Target, a BrnT family toxin from Acidobacteriota: MDNSNFDWDDANILHLAEHQVSPEEAEEVVLGDPMELQFAKSAQGEDRWEYLGETVPGRFLLVVISMRGEKVRVVTAYEPIRRLKLIYLRFRQETNERF
Starting binder, a 115-residue nanobody: QVQLVESGGGLVQAGGSLRLSCAASGFSVRRFSMYWYRQAPGKEREWVAAIYAPDGSTEYADSVKGRFTISRDNAKNTVYLQMNSLKPEDTAVYYCYVFKPGHYWGQGTQVTVSA

Structure prediction before any mutation:
């Protein structure tokens, strides 16, 4: 089965830079242990996943991805609003299965 | 690294039941949505069931709704597919699947339902 390889080009690199997010930061969130916020499965379109997580140094990011062939395409990434950050912090501190 | 190992398949008469297990390693089944797919000979792989990470809600393909139940045991890091009222058309290889970015499939377990 394939592993996580990322599809970076000028378009998504520049888009993330508008939010002051580097490709490395987005990869850290995706490859870490994020909280899945939403999955949009489509029989006809691209599936999309929304993740909320932390970079290695602890920066909170919401990262939206899709798949392009075997590669992960980061669609956008940005710092979450306070409400989502609080939801993530609760999730992180729980020892159980609460979301 | 992510691994998924299915078990519990076998030969069963129509109307019978089986429980499939998917033992996961390299991630927590609590944190990611988990799925069952199946593939009958000569057919494309089709989705069967999902258990969604945020709230544990479940969803099923129309062909199995009311007969199959997906569940998880977080302590054992295992996902199950309880299959009841089995029909010959349920005959397939059943695969456990997770998207933890990247597509990860188990090896599959054969389910054969005889008339």
């Amino acid at each position: 089965m394939d592993n996580s390889n990322f599809d970076w080009d000028d378009a998504n690199i520049l888009h993330l830079a508008e939010h002051q997010v580097s490709p490395e930061e987005a990869e850290e969130v995706v490859l870490g242990d994020p909280m899945e916020l939403q999955f949009a499965k489509s029989a006809q379109g691209e599936d999309r996943w929304e993740y909320l997580g932390e970079t290695v140094p602890g920066r909170f990011l919401l990262v939206v991805i899709s798949m392009r062939g075997e590669k992960v395409r980061v669609v956008t990434a940005y710092e979450p609003i306070r409400r989502l950050k609080l939801i993530y912090l609760r999730f992180r501190q729980e020892t159980n299965e609460r979301f | 690294q992510v691994q998924l190992v299915e078990s519990g398949g076998g030969l069963v008469q129509a109307g019978g039941s089986l429980r499939l297990s998917c033992a996961a390693s390299g991630f927590s089944v609590r944190r990611f949505s988990m799925y069952w797919y199946r593939q009958a000979p000569g057919k494309e792989r089709e989705w069967v069931a999902a258990i969604y990470a945020p709230d544990g809600s479940t969803e099923y393909a129309d062909s199995v709704k009311g007969r199959f139940t997906i569940s998880r045991d977080n302590a054992k890091n295992t996902v199950y597919l309880q299959m009841n009222s089995l029909k010959p058309e349920d005959t397939a290889v059943y695969y456990c699947y997770v998207f933890k970015p990247g597509h990860y499939w188990g090896q599959g377990t054969q389910v054969t339902v005889s008339a």

BrnT proteins are the toxin half of a bacterial toxin–antitoxin pair. The structures here are computed models, and the effects on binding, however reasonable they look, are predictions that nobody has tested at the bench. Residues are numbered sequentially along each chain, not by an antibody scheme.

The site on the toxin mixes grease and charge. Strands supply M35, L37, W49, Y51, I65, M67 and V72, along with the acidic E36. A loop adds G32, D33 and P34, and F99 lies near the chain's end. Helices bring V30, Y88, F91, T95 and two bases, R92 and R98. A binder therefore meets an oily surface with acids at D33 and E36. The starting nanobody could not be placed on the toxin with confidence, so its own contacts are unknown.

### R31F

This mutation replaced a long, positively charged side chain in CDR1 with a flat aromatic one. What R31 touched on the toxin is unknown, because the starting model was too uncertain to read.

The R31F variant is thought to leave this binder less able to bind the target, and the starting design stayed as the running best. F31 could not be placed reliably either, so the contacts offer no explanation.

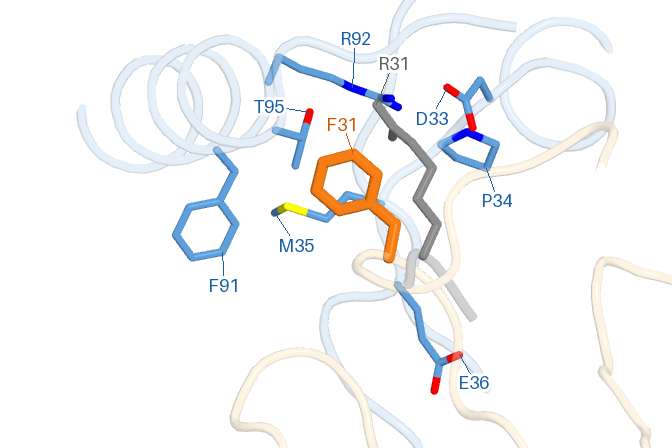
Close-up of R31F, with the old side chain in gray, the new one in orange and the target's residues, including P34, M35, F91 and R92, in blue. These views use one predicted model apiece and draw its polar contacts as dashes; a bond that most other predictions lack is treated as absent in the text.

### S28T/R31F/S33T

Here the same R31F came with two more CDR1 mutations, S28T and S33T, each adding a methyl group while keeping the hydroxyl. The contacts of all three original residues were unresolved.

Binding to the target under S28T/R31F/S33T is predicted to be improved, and this became the running best. The model now showed a defined interface. T28 hydrogen-bonded to the toxin's D33 through both backbone and side chain, and T33 did the same with E36. F31 lay against P34, M35, F91 and R92, with a backbone-to-backbone hydrogen bond to E36. Small hydroxyls beside acids and an aromatic ring on an oily patch are a sensible match. Since R31F alone had not helped, the threonines probably mattered, but their separate shares are unknown.

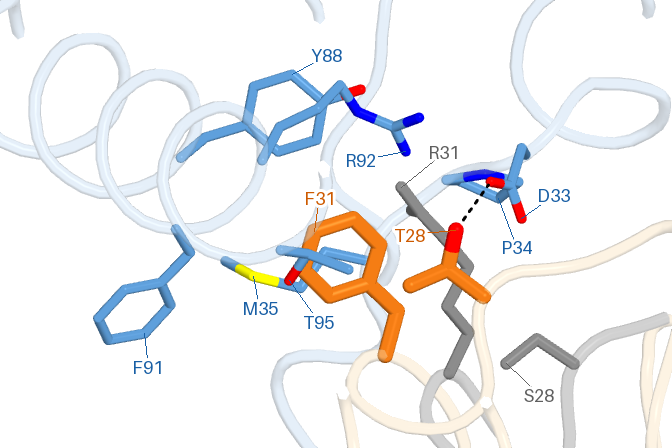
Close-up of R31F and S28T, with the target's D33, P34, M35, F91 and R92 among the residues drawn.

### F99L

F99 sits in CDR3, where its ring rested on the toxin's W49, I65 and M67. The mutation kept the side chain oily but removed the aromatic ring.

The F99L variant's affinity for the target is estimated to be far lower than that of the running best, which was kept. L99 had no reliably modelled contacts. Leucine may simply offer too little flat surface to this patch.

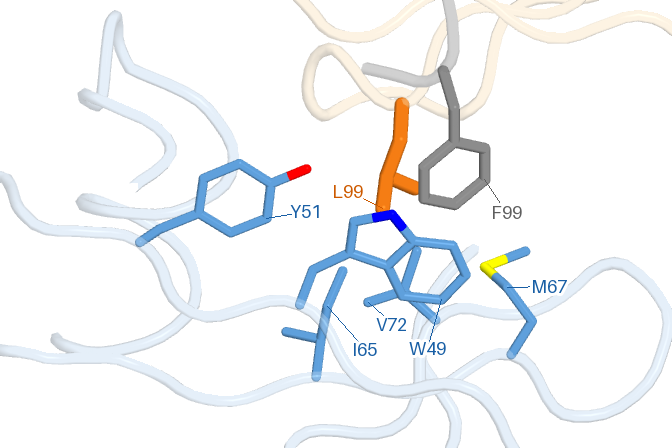
Close-up of F99L, with the target's W49, Y51, I65, M67 and V72 drawn.

### G102T

G102, also in CDR3, had only a marginal contact with the toxin's M1. Threonine adds a branched side chain and makes the backbone less flexible.

Binding with G102T is predicted to worsen, and the running best did not change. The new residue could not be placed confidently. A stiffer loop is one possible cause, though the contacts do not show it.

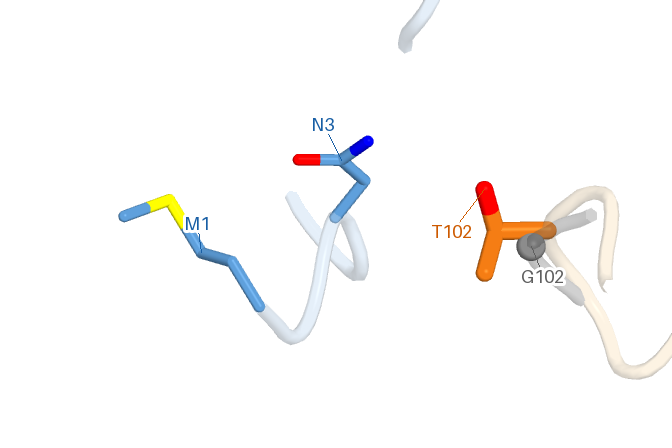
Close-up of G102T, with the target's M1 and N3 drawn.

### F32N

F32, in CDR1, lay against the toxin's P34 and Y51. Asparagine is smaller and polar, so this mutation gave up an aromatic contact.

The F32N variant is thought to leave this binder far better able to bind the target, and it became the running best. N32 itself only grazed D33, P34 and E36. Elsewhere, the binder's K100 exchanged a side-chain hydrogen bond to the backbone of G32 for a salt bridge with D33. A small polar residue may suit this acidic edge better than a bulky ring, and the new charge pairing may have contributed.

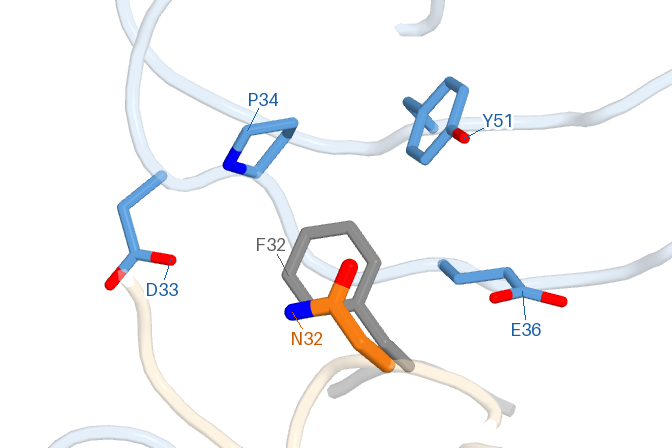
Close-up of F32N, with the target's D33, P34, E36 and Y51 drawn.

### F99W

This mutation returned to F99, still resting on W49, I65 and M67, and substituted a larger aromatic.

Binding to the target under F99W is predicted to be about equally well preserved, so the running best stayed in place. W99 kept all three contacts, while K100 lost its salt bridge with D33 and P101 lost its contact with V30. An aromatic of either size seems acceptable here, and the retained ring contacts may have offset the losses.

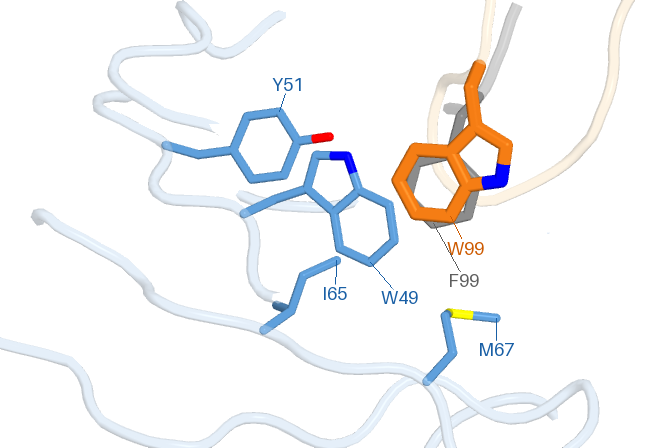
Close-up of F99W, with the target's W49, Y51, I65 and M67 drawn.

### T28R/F99M/Y104N

Three mutations came together. T28 hydrogen-bonded to D33 through backbone and side chain and also touched T95. The binder's F99 covered W49, I65 and M67. Y104, in CDR3, had no steady contact with the toxin.

The T28R/F99M/Y104N variant's affinity for the target is estimated to be far lower than that of the running best, which was retained. R28 kept the backbone hydrogen bond to D33 and added a salt bridge to it, plus a side-chain hydrogen bond to T95. M99 kept W49 and M67 but lost I65, and N104 still touched nothing steadily. K100 lost its salt bridge with D33, and P101 moved off Y51 and I65. Losing the aromatic ring at 99 may have hurt, but the three effects cannot be separated.

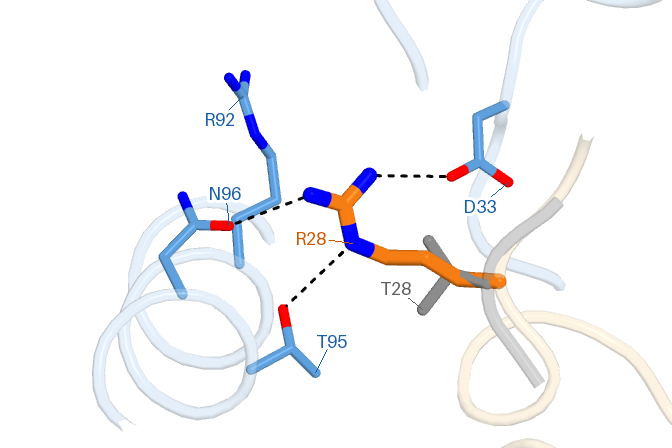
Close-up of T28R, with the target's D33, R92, T95 and N96 drawn.

### F31G

F31 lay across P34, M35, F91 and R92 and shared a backbone-to-backbone hydrogen bond with E36. Glycine removes the whole side chain.

Binding with F31G is predicted to worsen, and the mutation was not kept. The backbone bond to E36 survived, and P101 gained a contact with V72, but the ring's contacts were gone. The likely reason is the loss of hydrophobic surface.

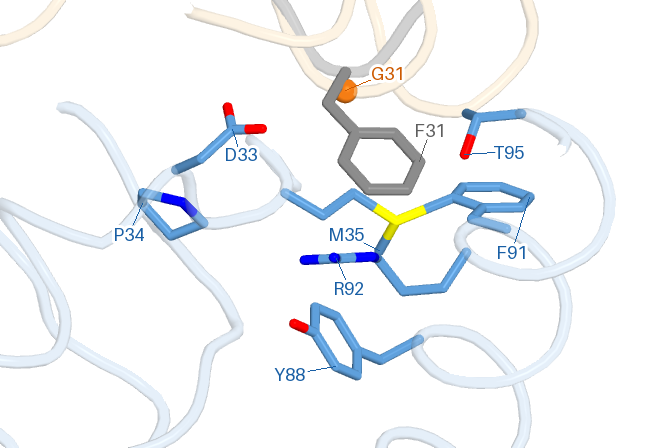
Close-up of F31G, with the target's D33, P34, M35, F91 and R92 among the residues drawn.

### F27Y/F31Y/F99L

The two tyrosines each add a hydroxyl to a CDR1 ring, and F99L recurs in CDR3. F27 only grazed D33. F31 and F99 held the contacts already described.

The F27Y/F31Y/F99L variant is thought to leave this binder far less able to bind the target, and the running best remained. Y27 still only grazed D33. Y31 kept P34, M35 and F91, reached D33, and hydrogen-bonded through its side chain to the backbone of R92. L99 touched F39 and W49 but no longer I65 or M67, and the K100 salt bridge disappeared. F99L had been costly alone, so it may account for much of the loss, which leaves the tyrosines unjudged.

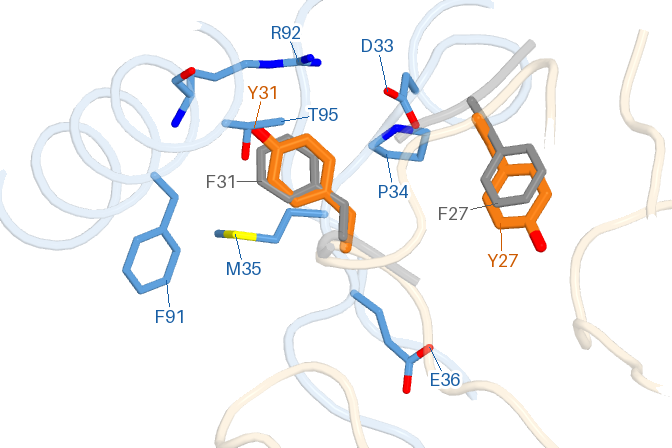
Close-up of F31Y and F27Y, with the target's D33, P34, M35, E36 and F91 among the residues drawn.

### R30S

R30, in CDR1, made only slight contact with F91, E94 and T95. Serine replaces its long charged chain with a small polar one.

Binding to the target under R30S is predicted to be improved, and the mutation was carried forward in the new running best. S30 made just a faint contact with T95, while P54 in CDR2 gained one with M35. Removing a bulky positive charge that had no strong partner may have helped, but the contacts explain this only in part.

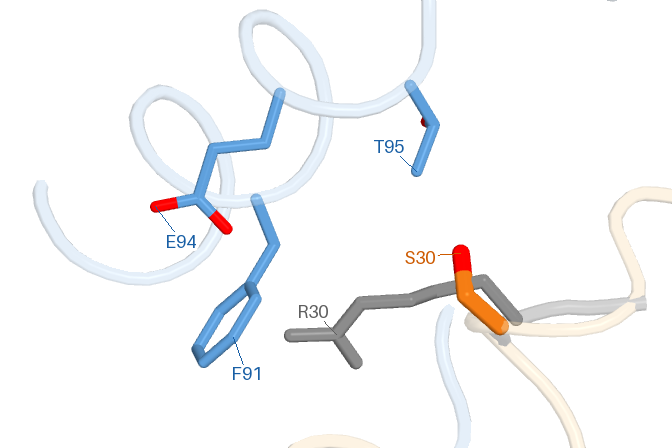
Close-up of R30S, with the target's F91, E94 and T95 drawn.

### F31W

F31 now touched Y88 as well as P34, M35, F91 and R92, and kept its backbone bond to E36. Tryptophan is larger but still aromatic.

The F31W variant's affinity for the target is estimated to be lower than that of the running best, which stood. W31 kept M35, R92 and the backbone bond, and met D33, but lost P34, Y88 and F91. The extra bulk may fit this spot poorly.

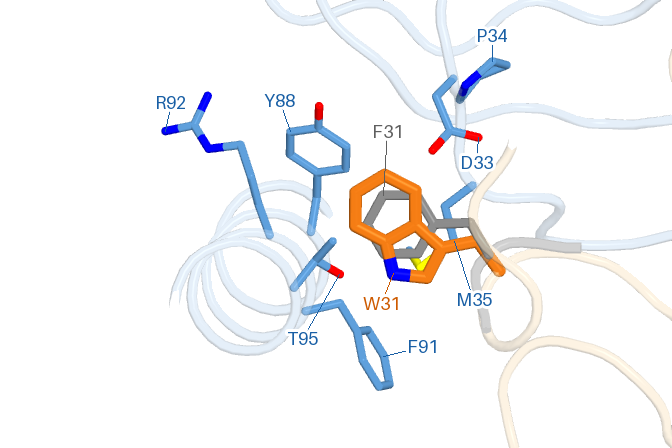
Close-up of F31W, with the target's D33, P34, M35, Y88, F91 and R92 among the residues drawn.

### T28Y/T33M/F99I

T28 was bonded to D33 and touched T95, T33 was bonded to E36 through backbone and side chain, and F99 covered W49, I65 and M67. This design changed all three.

Binding with T28Y/T33M/F99I is predicted to worsen sharply, and the running best was unchanged. None of the new residues could be placed confidently. The design gave up both threonine hydroxyls and the CDR3 ring, any of which could matter, and nothing here separates them.

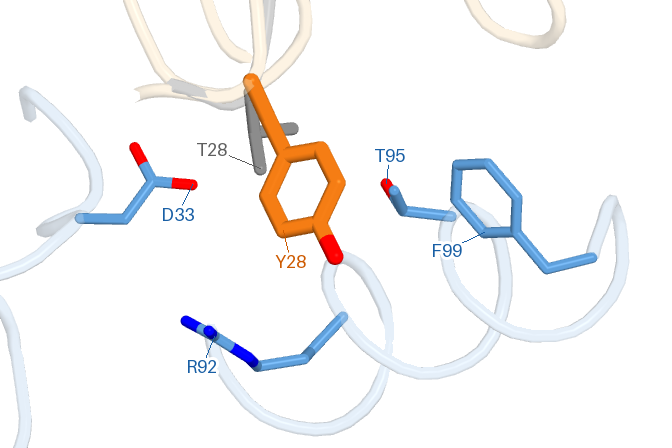
Close-up of T28Y, with the target's D33, R92, T95 and F99 drawn.

### F31L

This mutation replaced the F31 ring, with its contacts to P34, M35, Y88, F91 and R92, by a smaller oily side chain.

The F31L variant is thought to leave this binder about as able to bind the target, and the running best was kept. L31 held M35, R92 and the backbone bond to E36. It lost the other contacts, and K100 lost its salt bridge with D33. Leucine is still hydrophobic, which may be enough here.

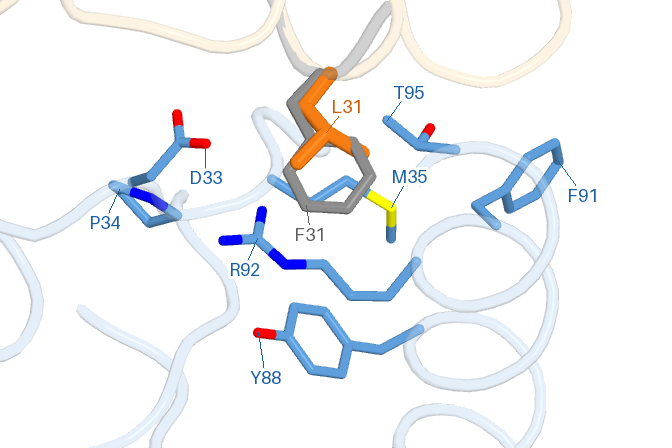
Close-up of F31L, with the target's D33, P34, M35, Y88, F91 and R92 among the residues drawn.

### N32Y

N32 only grazed D33, P34 and E36. Tyrosine put an aromatic ring back at this position, this time with a hydroxyl.

Binding to the target under N32Y is predicted to be impaired, and N32 stayed. The new side chain looked busier: it hydrogen-bonded to D33 and to the backbone of P34, and it lay against Y51. F31 also reached D33. Meanwhile K100 traded its salt bridge with D33 for a side-chain hydrogen bond to the backbone of G32. Bulk may be unwelcome here even when it brings contacts.

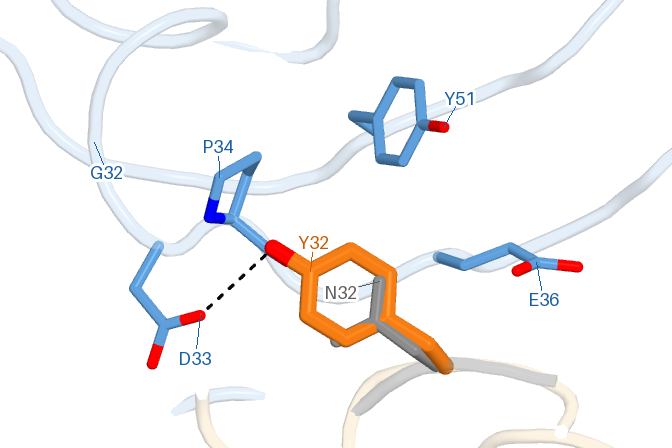
Close-up of N32Y, with the target's G32, D33, P34, E36 and Y51 drawn.

### S30T

S30 made a faint contact with T95. Threonine adds one methyl group and keeps the hydroxyl.

The S30T variant's affinity for the target is estimated to be close to that of the running best, which was kept. T30 made the same faint contact, as might be expected of so similar a side chain.

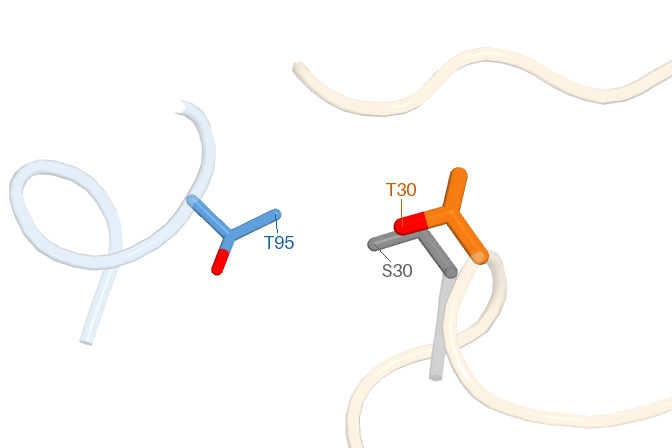
Close-up of S30T, with the target's T95 drawn.

### F27R/T28F/S30R

Three CDR1 mutations came together. F27 grazed D33, T28 held its hydrogen bonds to D33 and its contact with T95, and S30 lightly touched T95. S30R restored the arginine of the starting design.

Binding with F27R/T28F/S30R is predicted to worsen sharply, and none of it was kept. R27 made only weak contact with M1 and D33, and R30 with F91, E94 and T95. F28 lay against the toxin's F99 but had lost the bonds to D33, and F31 lost Y88. Trading polar contacts for a greasy one beside an acid may have hurt, though the blame cannot be divided.

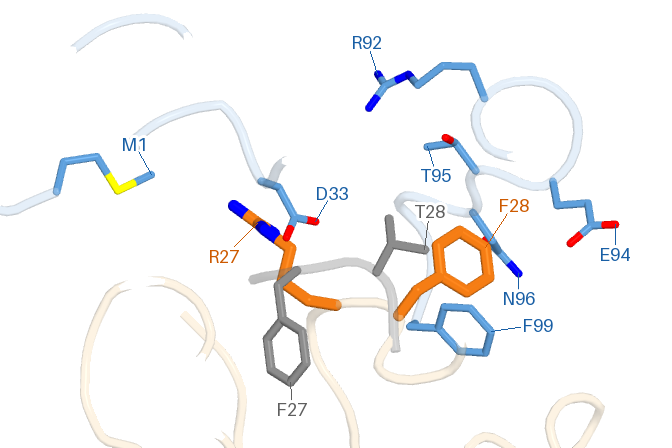
Close-up of T28F and F27R, with the target's M1, D33, T95, N96 and F99 among the residues drawn.

### G26A/F31W/T33L

G26 had no steady contact with the toxin. F31 held its oily patch and its backbone bond to E36, and T33 bonded to E36 through backbone and side chain.

The G26A/F31W/T33L variant is thought to leave this binder far less able to bind the target, and the running best stood. A26 still touched nothing steadily. W31 met D33, M35 and R92, kept its backbone bond to E36 and added a side-chain hydrogen bond to T95. L33 kept only its backbone bond to E36 and lay against F39. F31W had been unfavorable alone, and losing the T33 hydroxyl beside an acid may have added to the harm.

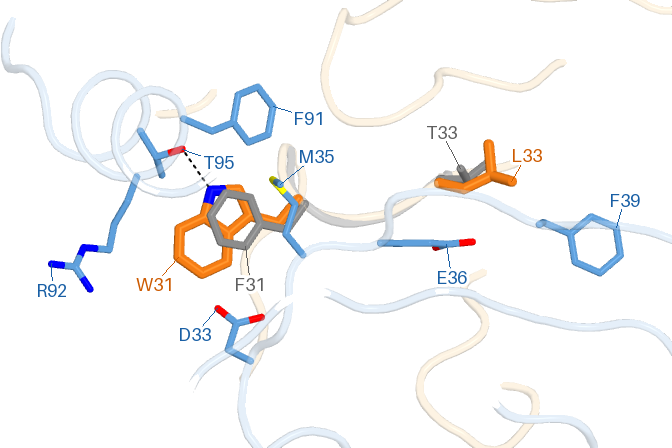
Close-up of F31W and T33L, with the target's D33, M35, E36, F39 and R92 among the residues drawn.

### F27T

F27 only grazed D33. Threonine is smaller and more polar.

Binding to the target under F27T is predicted to be impaired, and F27 was retained. T27 grazed D33 just as before, F31 newly touched D33, and K100 added a side-chain hydrogen bond to the backbone of G32. These contacts do not explain the loss. The phenylalanine may matter more for supporting the loop than for touching the toxin.

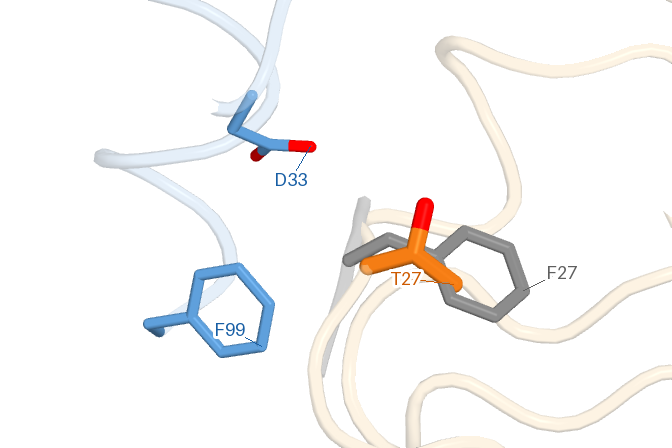
Close-up of F27T, with the target's D33 and F99 drawn.

### F27Y/T28R/F31W

F27 grazed D33, T28 was bonded to D33 and touched T95, and F31 covered P34, M35, Y88, F91 and R92. All three changed at once.

The F27Y/T28R/F31W variant's affinity for the target is estimated to be lower than that of the running best, which was kept. Y27 grazed D33 and the toxin's F99. R28 kept its backbone bond to D33, formed a salt bridge with it, hydrogen-bonded to N96 and touched T95 and F99. W31 retained all of F31's contacts, but P54 lost M35. The added contacts evidently did not compensate in the prediction, and the reason is unclear.

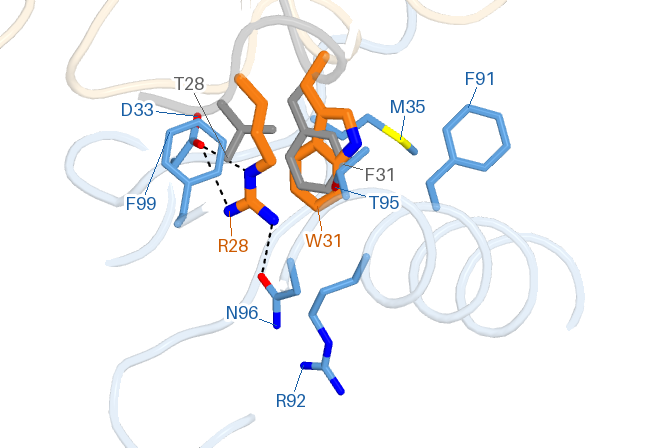
Close-up of F31W and T28R, with the target's D33, M35, F91, R92, T95 and N96 among the residues drawn.

### The best design

The overall best was the running best set by R30S, which carries S28T, R30S, R31F, F32N and S33T: QVQLVESGGGLVQAGGSLRLSCAASGFTVSFNTMYWYRQAPGKEREWVAAIYAPDGSTEYADSVKGRFTISRDNAKNTVYLQMNSLKPEDTAVYYCYVFKPGHYWGQGTQVTVSA

It is predicted to bind far better than the starting nanobody, though its modelled interface earns only moderate confidence.

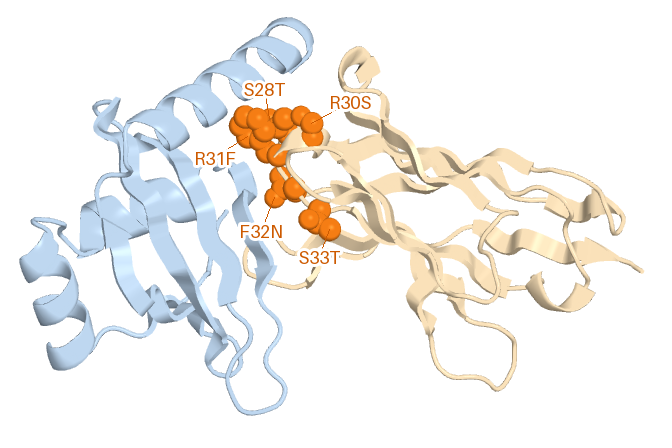
The whole final complex, with the target in pale blue, the binder in pale orange and the side chains that differ from the start shown as orange spheres.

### What this target wants from a binder

The predictions favor an aromatic side chain at binder position 99, set against W49, I65 and M67. Phenylalanine and tryptophan were about equal, leucine was far worse, and methionine and isoleucine appeared only in combinations that failed badly.

At position 31 they favor a mid-sized hydrophobic residue over M35 and its neighbors. Phenylalanine and leucine were close, while glycine and tryptophan were worse. Phenylalanine's benefit appeared only alongside the threonines at 28 and 33, and tyrosine was never tested alone.

Threonines at 28 and 33 suit the acids D33 and E36. Larger replacements always came in losing combinations, so the case for each threonine is suggestive, not isolated.

Position 32 favors small, polar asparagine over either aromatic tried, and position 30 favors serine or threonine over arginine. Keeping F27 and G102 also looks wise, although their contacts do not show why.

K100 can pair with D33, but that salt bridge was lost in two designs predicted to bind about as well, so it looks helpful at most. The broader caution is that extra contacts did not guarantee better predicted binding: N32Y gained hydrogen bonds and still fell behind.